The target is EYP56_03015, a nucleoid-associated protein from Planctomycetota, and the sequence used may be just one domain of it. The binder, a nanobody, sits on a site where a glycine-rich turn lies beside a helix bearing acidic, hydrophobic and polar side chains.

Target sequence: MFKGLAGLGSLLKQAQLISGRIQGLTEELRKRRAVGSAGGGLVEIEVNGLMEVLSCRIDQSLVDQRDRELLEDLVTTAFNQAVGKSRELHAEAMREMTGGLEIPGLEDALSKVLGEGPAGKADKEAENEEEGRRPG

Starting nanobody: QVQLVESGGGLVQAGGSLRLSCTASGRTSGIDVMAWFRQAPGKEREFLATVLGRRGRKYYMDSVKGRFTISRDKGKNTVYLQMDSLKPEDTAVYYCTADGVSASWSTYWGQGTQVTVSS

The predicted pose of the binder on its target:
């Protein structure tokens, strides 16, 4: 009948393996944690590998000072650090997932699928714009 | 890893001045925020002043505003605390901290330097 029918079955199995890896990657990223901080820990922001902010802690002394500009600067710094750490979590998990697969172009394809959304573009733009965030 | 070493502490009479310095070494690229804290015997640690960002914007707590001046030597990863008009209540161990973008996976603290202000 056709060489194509045997090849189609192999392609479907490879697609199922990739789908399972993507699902596992998402769950792993949700579990990983990092903390961005500023001012010796006066502000701490916890994130996961999906760029979800899980908590924000602000030291009481900062609240009592009633210096809005200081608070805004420290929160911004802590948030930017947390974003950078979340991107590192993503890169680590991506390397771990692709290390056991021998499919040509897999890492590139997964990067496009997982990174083409706002997170992927935000990663590049945030890194390129970090020093210009506060022209002051 | 970043290591912070404070220096410049000592004994001084009330009304006098001291200049503390804190030098960061190790993987110091990406340090963005440096700050001074102090802890007097039997009291909680107190934030004093910070310098942050590329342009070195400075902030002071009200307790030291006008008497203390923070500054930073960008080329050496060193921060200073100039302390003028010292009072006995400024007696404490003074700590330096650093937070940074690429080395920011932890907040780093120095071991502290003692400042004693006698009446």
């Amino acid at each position: 009948m056709f060489k194509g029918l045997a090849g189609l079955g192999s392609l479907l199995k490879q697609a199922q393996l990739i789908s399972g890896r993507i699902q596992g990657l998402t769950e792993e990223l949700r579990k990983r944690r990092a903390v961005g901080s500023a001012g010796g820990g006066l502000v701490e922001i916890e994130v996961n590998g999906l760029m979800e902010v899980l908590s924000c802690r602000i030291d009481q002394s900062l609240v009592d000072q009633r210096d809005r500009e200081l608070l805004e600067d420290l929160v911004t710094t802590a948030f930017n650090q947390a974003v950078g750490k979340s991107r590192e979590l993503h890169a680590e998990a991506m390397r771990e997932m692709t290390g056991g697969l021998e499919i040509p172009g897999l890492e590139d394809a997964l990067s496009k699928v997982l990174g083409e959304g706002p997170a992927g573009k935000a990663d590049k733009e945030a890194e390129n714009e970090e020093e210009g965030r506060r022209p002051g | 890893q970043v290591q912070l070493v404070e220096s410049g502490g000592g004994l001084v009479q009330a009304g006098g001045s001291l200049r503390l310095s804190c030098t960061a070494s190790g993987r110091t690229s990406g340090i963005d925020v440096m700050a001074w804290f102090r802890q007097a015997p039997g009291k909680e640690r107190e934030f004093l002043a910070t310098v942050l960002g590329r342009r070195g914007r400075k902030y002071y707590m009200d307790s030291v505003k006008g008497r203390f001046t923070i500054s930073r030597d960008k080329g050496k990863n060193t921060v200073y605390l100039q302390m003028d008009s010292l009072k006995p209540e400024d007696t404490a161990v003074y700590y330096c901290t650093a937070d940074g973008v690429s080395a920011s996976w932890s907040t780093y603290w120095g071991q502290g330097t003692q400042v004693t202000v006698s009446s």

Nothing here is measured in a lab: every structure is computed, and every effect is judged from the predicted interface. Numbering runs sequentially along each chain, not by an antibody scheme, and residues belong to the binder unless labelled as the target's. Each mutant is built on the best design so far, the incumbent, and compared with it.

## Mutant 1: positions 99 and 104

If D99->Y/S104->N is made, binding is predicted to be far poorer. In CDR3, D99 rests against target A38 and hydrogen-bonds to the backbone of target G39 and G40 in the turn, while S104 has no steady partner. The mutant cannot be placed reliably. Tyrosine may crowd the turn, though this pair does not isolate it.

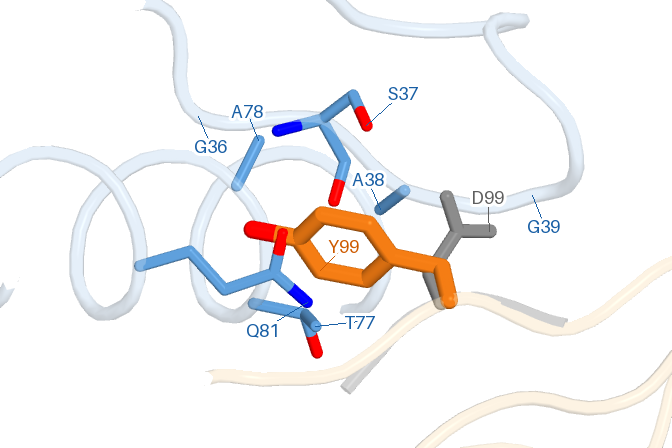
D99->Y laid onto the earlier pose near target A38 and G39, with the old side chain gray, the new one orange and target residues blue. Dashes in these pictures mark polar contacts in a single prediction; only those that persist from model to model count as bonds in the text.

## Mutant 2: positions 54 and 104

In the model, R54->K/S104->K leaves the binder about as sticky as before. Neither side chain at CDR2 position 54 holds the target, and K104 only grazes target E130, so both look peripheral. Framework F47 gains a contact with target L70, but the incumbent stays.

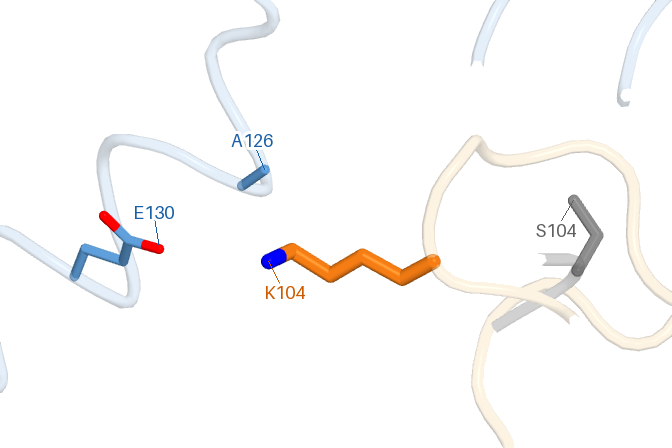
S104->K near target A126 and E130, with the old binder laid onto the new pose.

## Mutant 3: position 99

D99->F versus the incumbent gives a large predicted advantage to the incumbent. This substitution alone leaves no trustworthy pose. Phenylalanine cannot reproduce the aspartate's hydrogen bonds to the turn, and its ring is probably too bulky there.

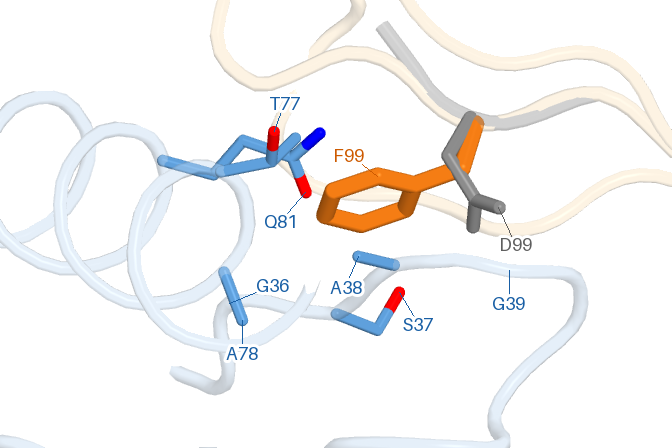
D99->F laid onto the earlier pose near target S37, A38 and G39.

## Mutant 4: positions 59 and 104

For Y59->V/S104->Y, the computed binding outlook is neutral. Y59 in CDR2 spans target D67, E69, L70 and D73, hydrogen-bonding to the last, whereas valine reaches only target L70. Y104 just brushes target E88. V33 and D62 lose contacts, but L52 gains target L70 and R57 forms a salt bridge with target D67, which may compensate.

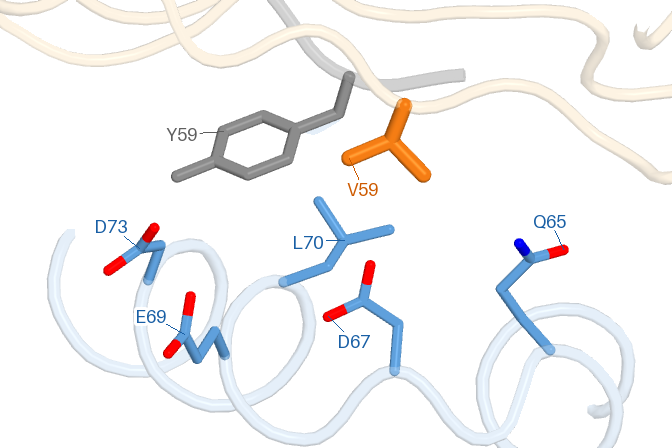
Y59->V beside target D67, E69, L70 and D73.

## Mutant 5: positions 57, 59 and 99

If R57->Y/Y59->K/D99->Q is tested, it is expected to come out far behind the incumbent. It replaces the residues that supply a salt bridge to target E69, broad packing on the helix and hydrogen bonds to the turn. No dependable pose emerges, and the blame cannot be divided.

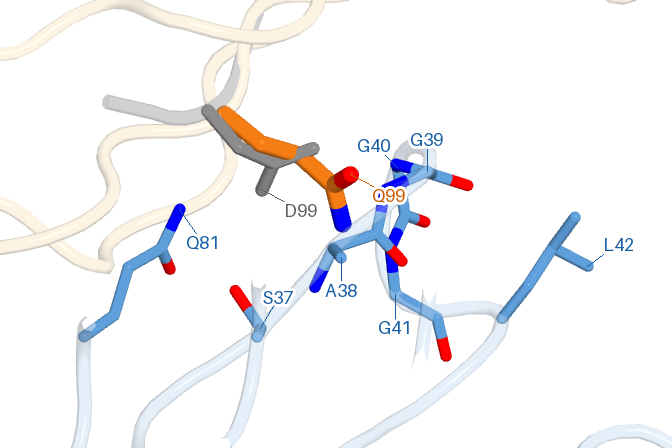
D99->Q laid onto the earlier pose near target A38, G39 and G40.

## Mutant 6: position 97

With T97->A, predicted binding is much poorer. T97 lies against target G40, and with alanine the complex cannot be modelled with confidence. Glycine has no side chain to reach across a gap, so the binder probably needs threonine's extra volume to fill it.

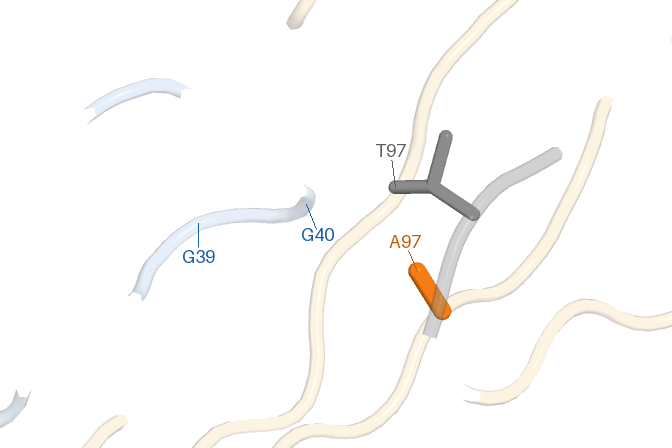
T97->A beside target G39 and G40.

## Mutant 7: positions 55 and 106

As modelled, R55->L/S106->G renders the binder stickier. The contacts do not explain why: before and after, position 55 has no steady partner and position 106 only skims target K85. Both substitutions are carried forward in the new incumbent.

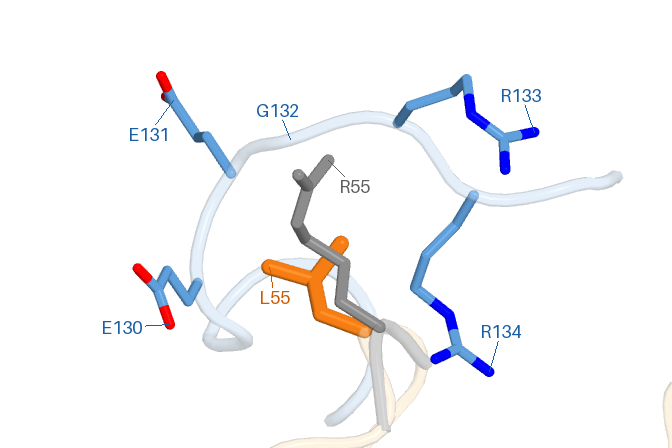
R55->L near target E130 to R134, with the old binder laid onto the new pose.

## Mutant 8: positions 52 and 57

L52->I/R57->S versus the incumbent is a predicted tie. I52 keeps leucine's contact with target D73 and adds target L74. In this incumbent R57 forms its salt bridge with target D73, which serine hardly reaches. A packing gain may be cancelling an electrostatic loss.

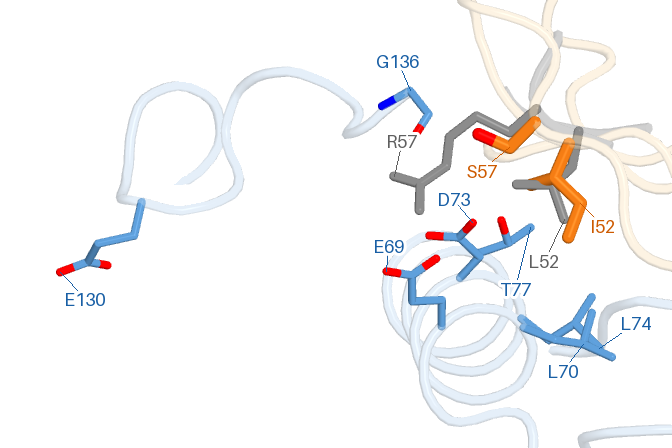
L52->I/R57->S near target L70, D73 and L74.

## Mutant 9: position 52

For L52->I alone, the predicted binding outlook is positive. Isoleucine branches nearer the backbone than leucine, a shape that apparently suits this part of the helix, and it again adds hydrophobic contact with target L74. The comparison suggests that R57->S carries a cost in mutant 8. I52 joins the incumbent.

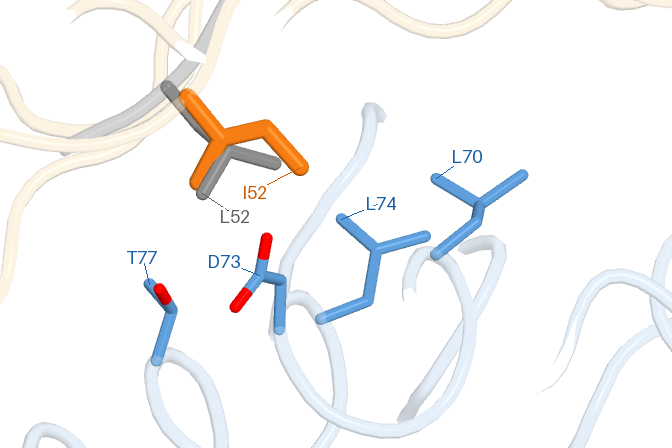
L52->I beside target L70, D73, L74 and T77.

## Mutant 10: positions 55, 100 and 105

If L55->K/G100->V/W105->L is tested, it is expected to finish ahead of the incumbent. Where W105 offers a backbone hydrogen bond to target K85, L105 nestles among target Q81, G84, K85 and E88, plausibly filling the hollow that glycine leaves on the helix. V100 keeps a backbone hydrogen bond to target Q81, and position 55 still has no steady partner.

Nearby, V101 gains packing against target N80 and Q81, and G106 gains a backbone hydrogen bond to the latter. A103 loses its helix contacts, and D99 its bond to target G40. CDR3 seems to settle differently, but no single substitution can claim the gain. All three are carried forward.

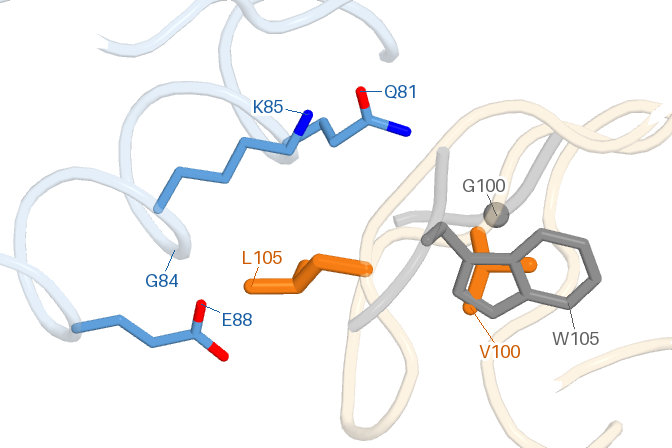
G100->V/W105->L near target Q81, G84, K85 and E88.

## Mutant 11: position 99

If D99->T is made, binding is predicted to be comparable. Threonine keeps the contact with target A38 and the hydrogen bond to target G39, and adds target T77, while T107 slips off target G40. A negative charge thus appears dispensable here, although the incumbent retains D99.

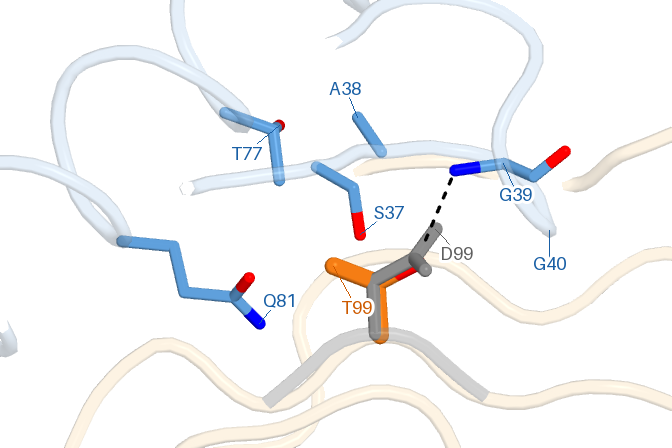
D99->T beside target A38, G39 and T77.

## Mutant 12: position 57

In the prediction, R57->W makes the binder neither more nor less sticky. Tryptophan merely grazes target D73, and I52 loses target L74. However, K55 takes over the salt bridge to target D73, which may be why arginine can be spared here.

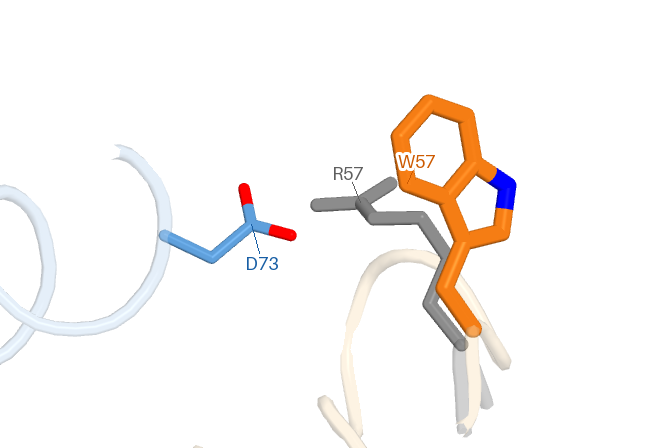
R57->W beside target D73.

## Mutant 13: positions 54 and 105

R54->N/L105->P against the incumbent is a computed draw. Position 54 remains without a steady partner. Proline gives up target Q81 but still covers target G84, K85 and E88, while framework F37 loses target L42. A compact nonpolar residue seems sufficient at 105.

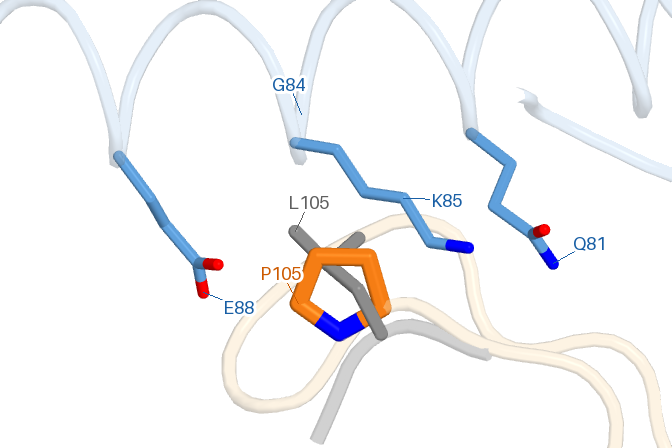
L105->P among target Q81, G84, K85 and E88.

## Mutant 14: positions 57, 59 and 99

For R57->H/Y59->R/D99->N, the modelled binding outlook is strongly negative. H57 reduces the salt bridge with target D73 to a hydrogen bond. R59 leaves that aspartate to pair with target D67 and E69, and N99 bonds to the backbone of target S37 and G39. Meanwhile I52 loses target L74, and T97 and T107 lose target G40. The new polar contacts apparently cannot repay the lost packing.

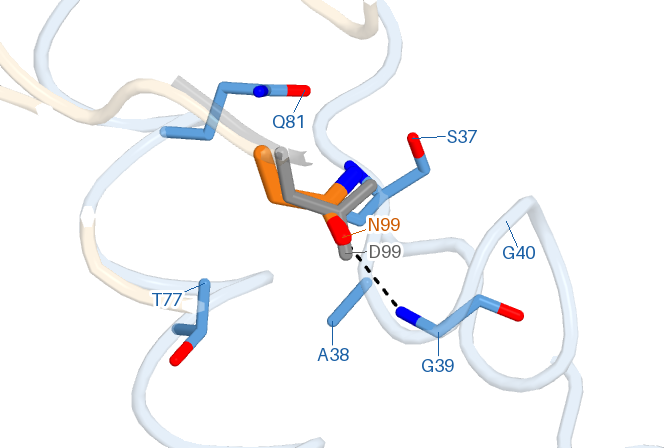
D99->N beside target S37, A38, G39 and G40.

## Mutant 15: position 32

If D32->V is tested, it is predicted to come out level with the incumbent. This CDR1 position loses its hydrogen bond to target T77 but still leans on it, and F37 loses target L42. That hydrogen bond seems to add little.

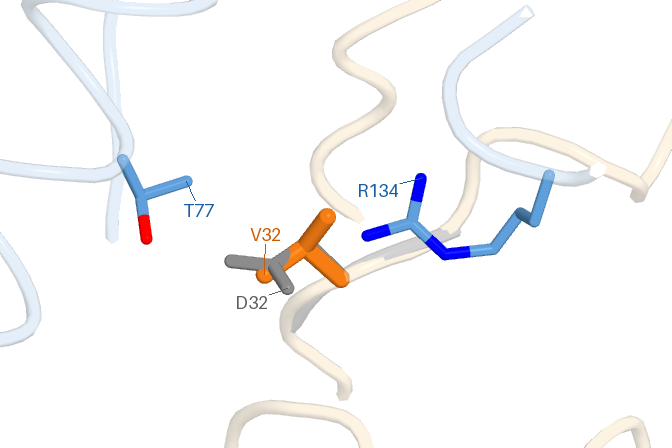
D32->V near target T77 and R134.

## Mutant 16: positions 32, 52 and 99

With D32->N/I52->T/D99->S, binding is expected to be far poorer. N32 preserves the contacts with target T77, while T52 trades packing against target L74 for a hydrogen bond to target D73. S99 still bonds to target G39 but no longer touches target A38, and T97 and T107 again leave target G40. Lost packing is a plausible cause, though no substitution is isolated.

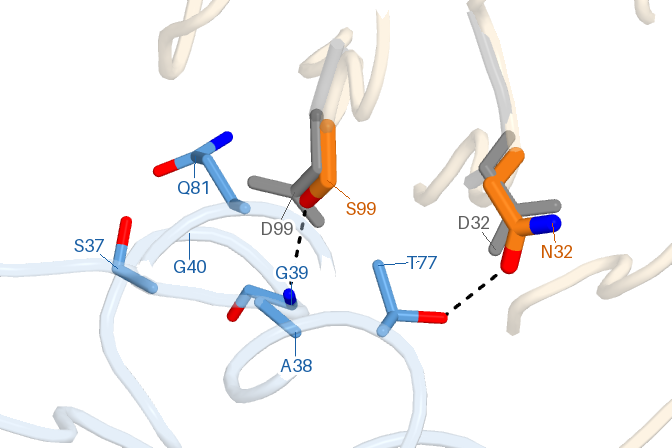
D32->N/D99->S near target A38, G39, G40 and T77.

## Mutant 17: positions 57 and 59

In the model, R57->K/Y59->I renders the binder much less sticky. K57 forms salt bridges with both target E69 and D73, but I59 touches only target L70, giving up tyrosine's wider packing and its hydrogen bond to target D73. I52 also loses target L74, and M61 loses target S61. Removing tyrosine may be the problem, yet mutant 4 tolerates valine there, so any such cost seems to depend on the surrounding residues.

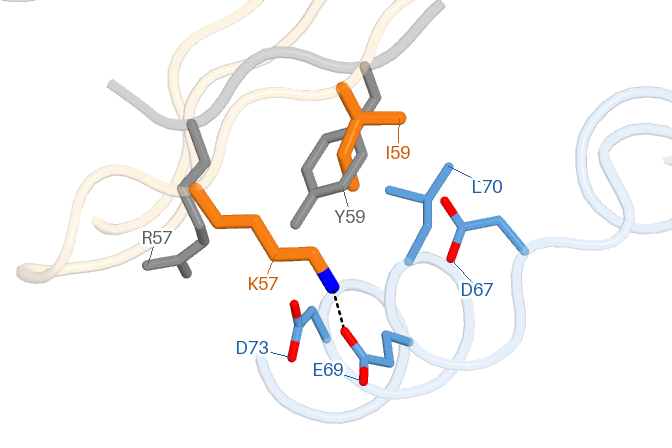
R57->K/Y59->I near target D67, E69, L70 and D73.

## What this target wants

The best design overall is mutant 10, which differs from the start by L52->I/R55->K/G100->V/W105->L/S106->G. It is predicted to bind far better than the starting nanobody, and its interface is modelled with confidence.

Final nanobody: QVQLVESGGGLVQAGGSLRLSCTASGRTSGIDVMAWFRQAPGKEREFLATVIGRKGRKYYMDSVKGRFTISRDKGKNTVYLQMDSLKPEDTAVYYCTADVVSASLGTYWGQGTQVTVSS

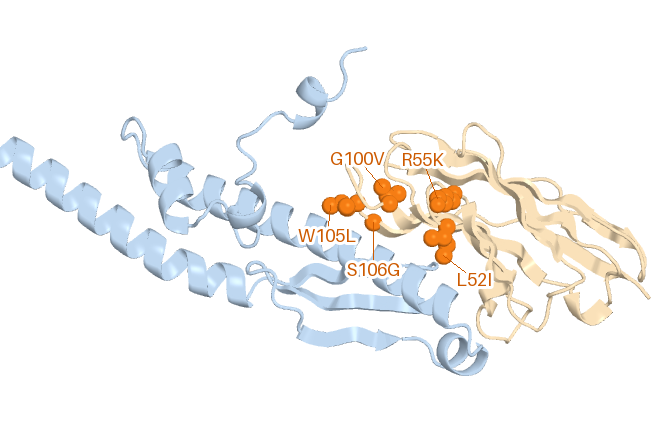
The whole final complex, with the target pale blue, the binder pale orange and side chains that differ from the start as orange spheres.

At the target's glycine-rich turn, the predictions favor a close fit from F37, T97, D99, T107 and W109. Position 97 does better with threonine than alanine. Position 99 suits a compact polar side chain, aspartate or threonine, that both touches target A38 and hydrogen-bonds to the turn's backbone.

Along the helix, they favor isoleucine at 52 against target L74 and a positive charge within reach of target D73, supplied from 57 or possibly 55. Tyrosine is the safest choice at 59. Farther along, they favor V100, L105 and G106 as a group, combining backbone hydrogen bonds to target Q81 with compact nonpolar packing over target G84. Positions 32, 54 and 104 appear more forgiving.

The predictions argue against an aromatic ring at 99, trimming 97 to alanine, and combinations that add hydrogen bonds or salt bridges while giving up packing against target G40 and L74.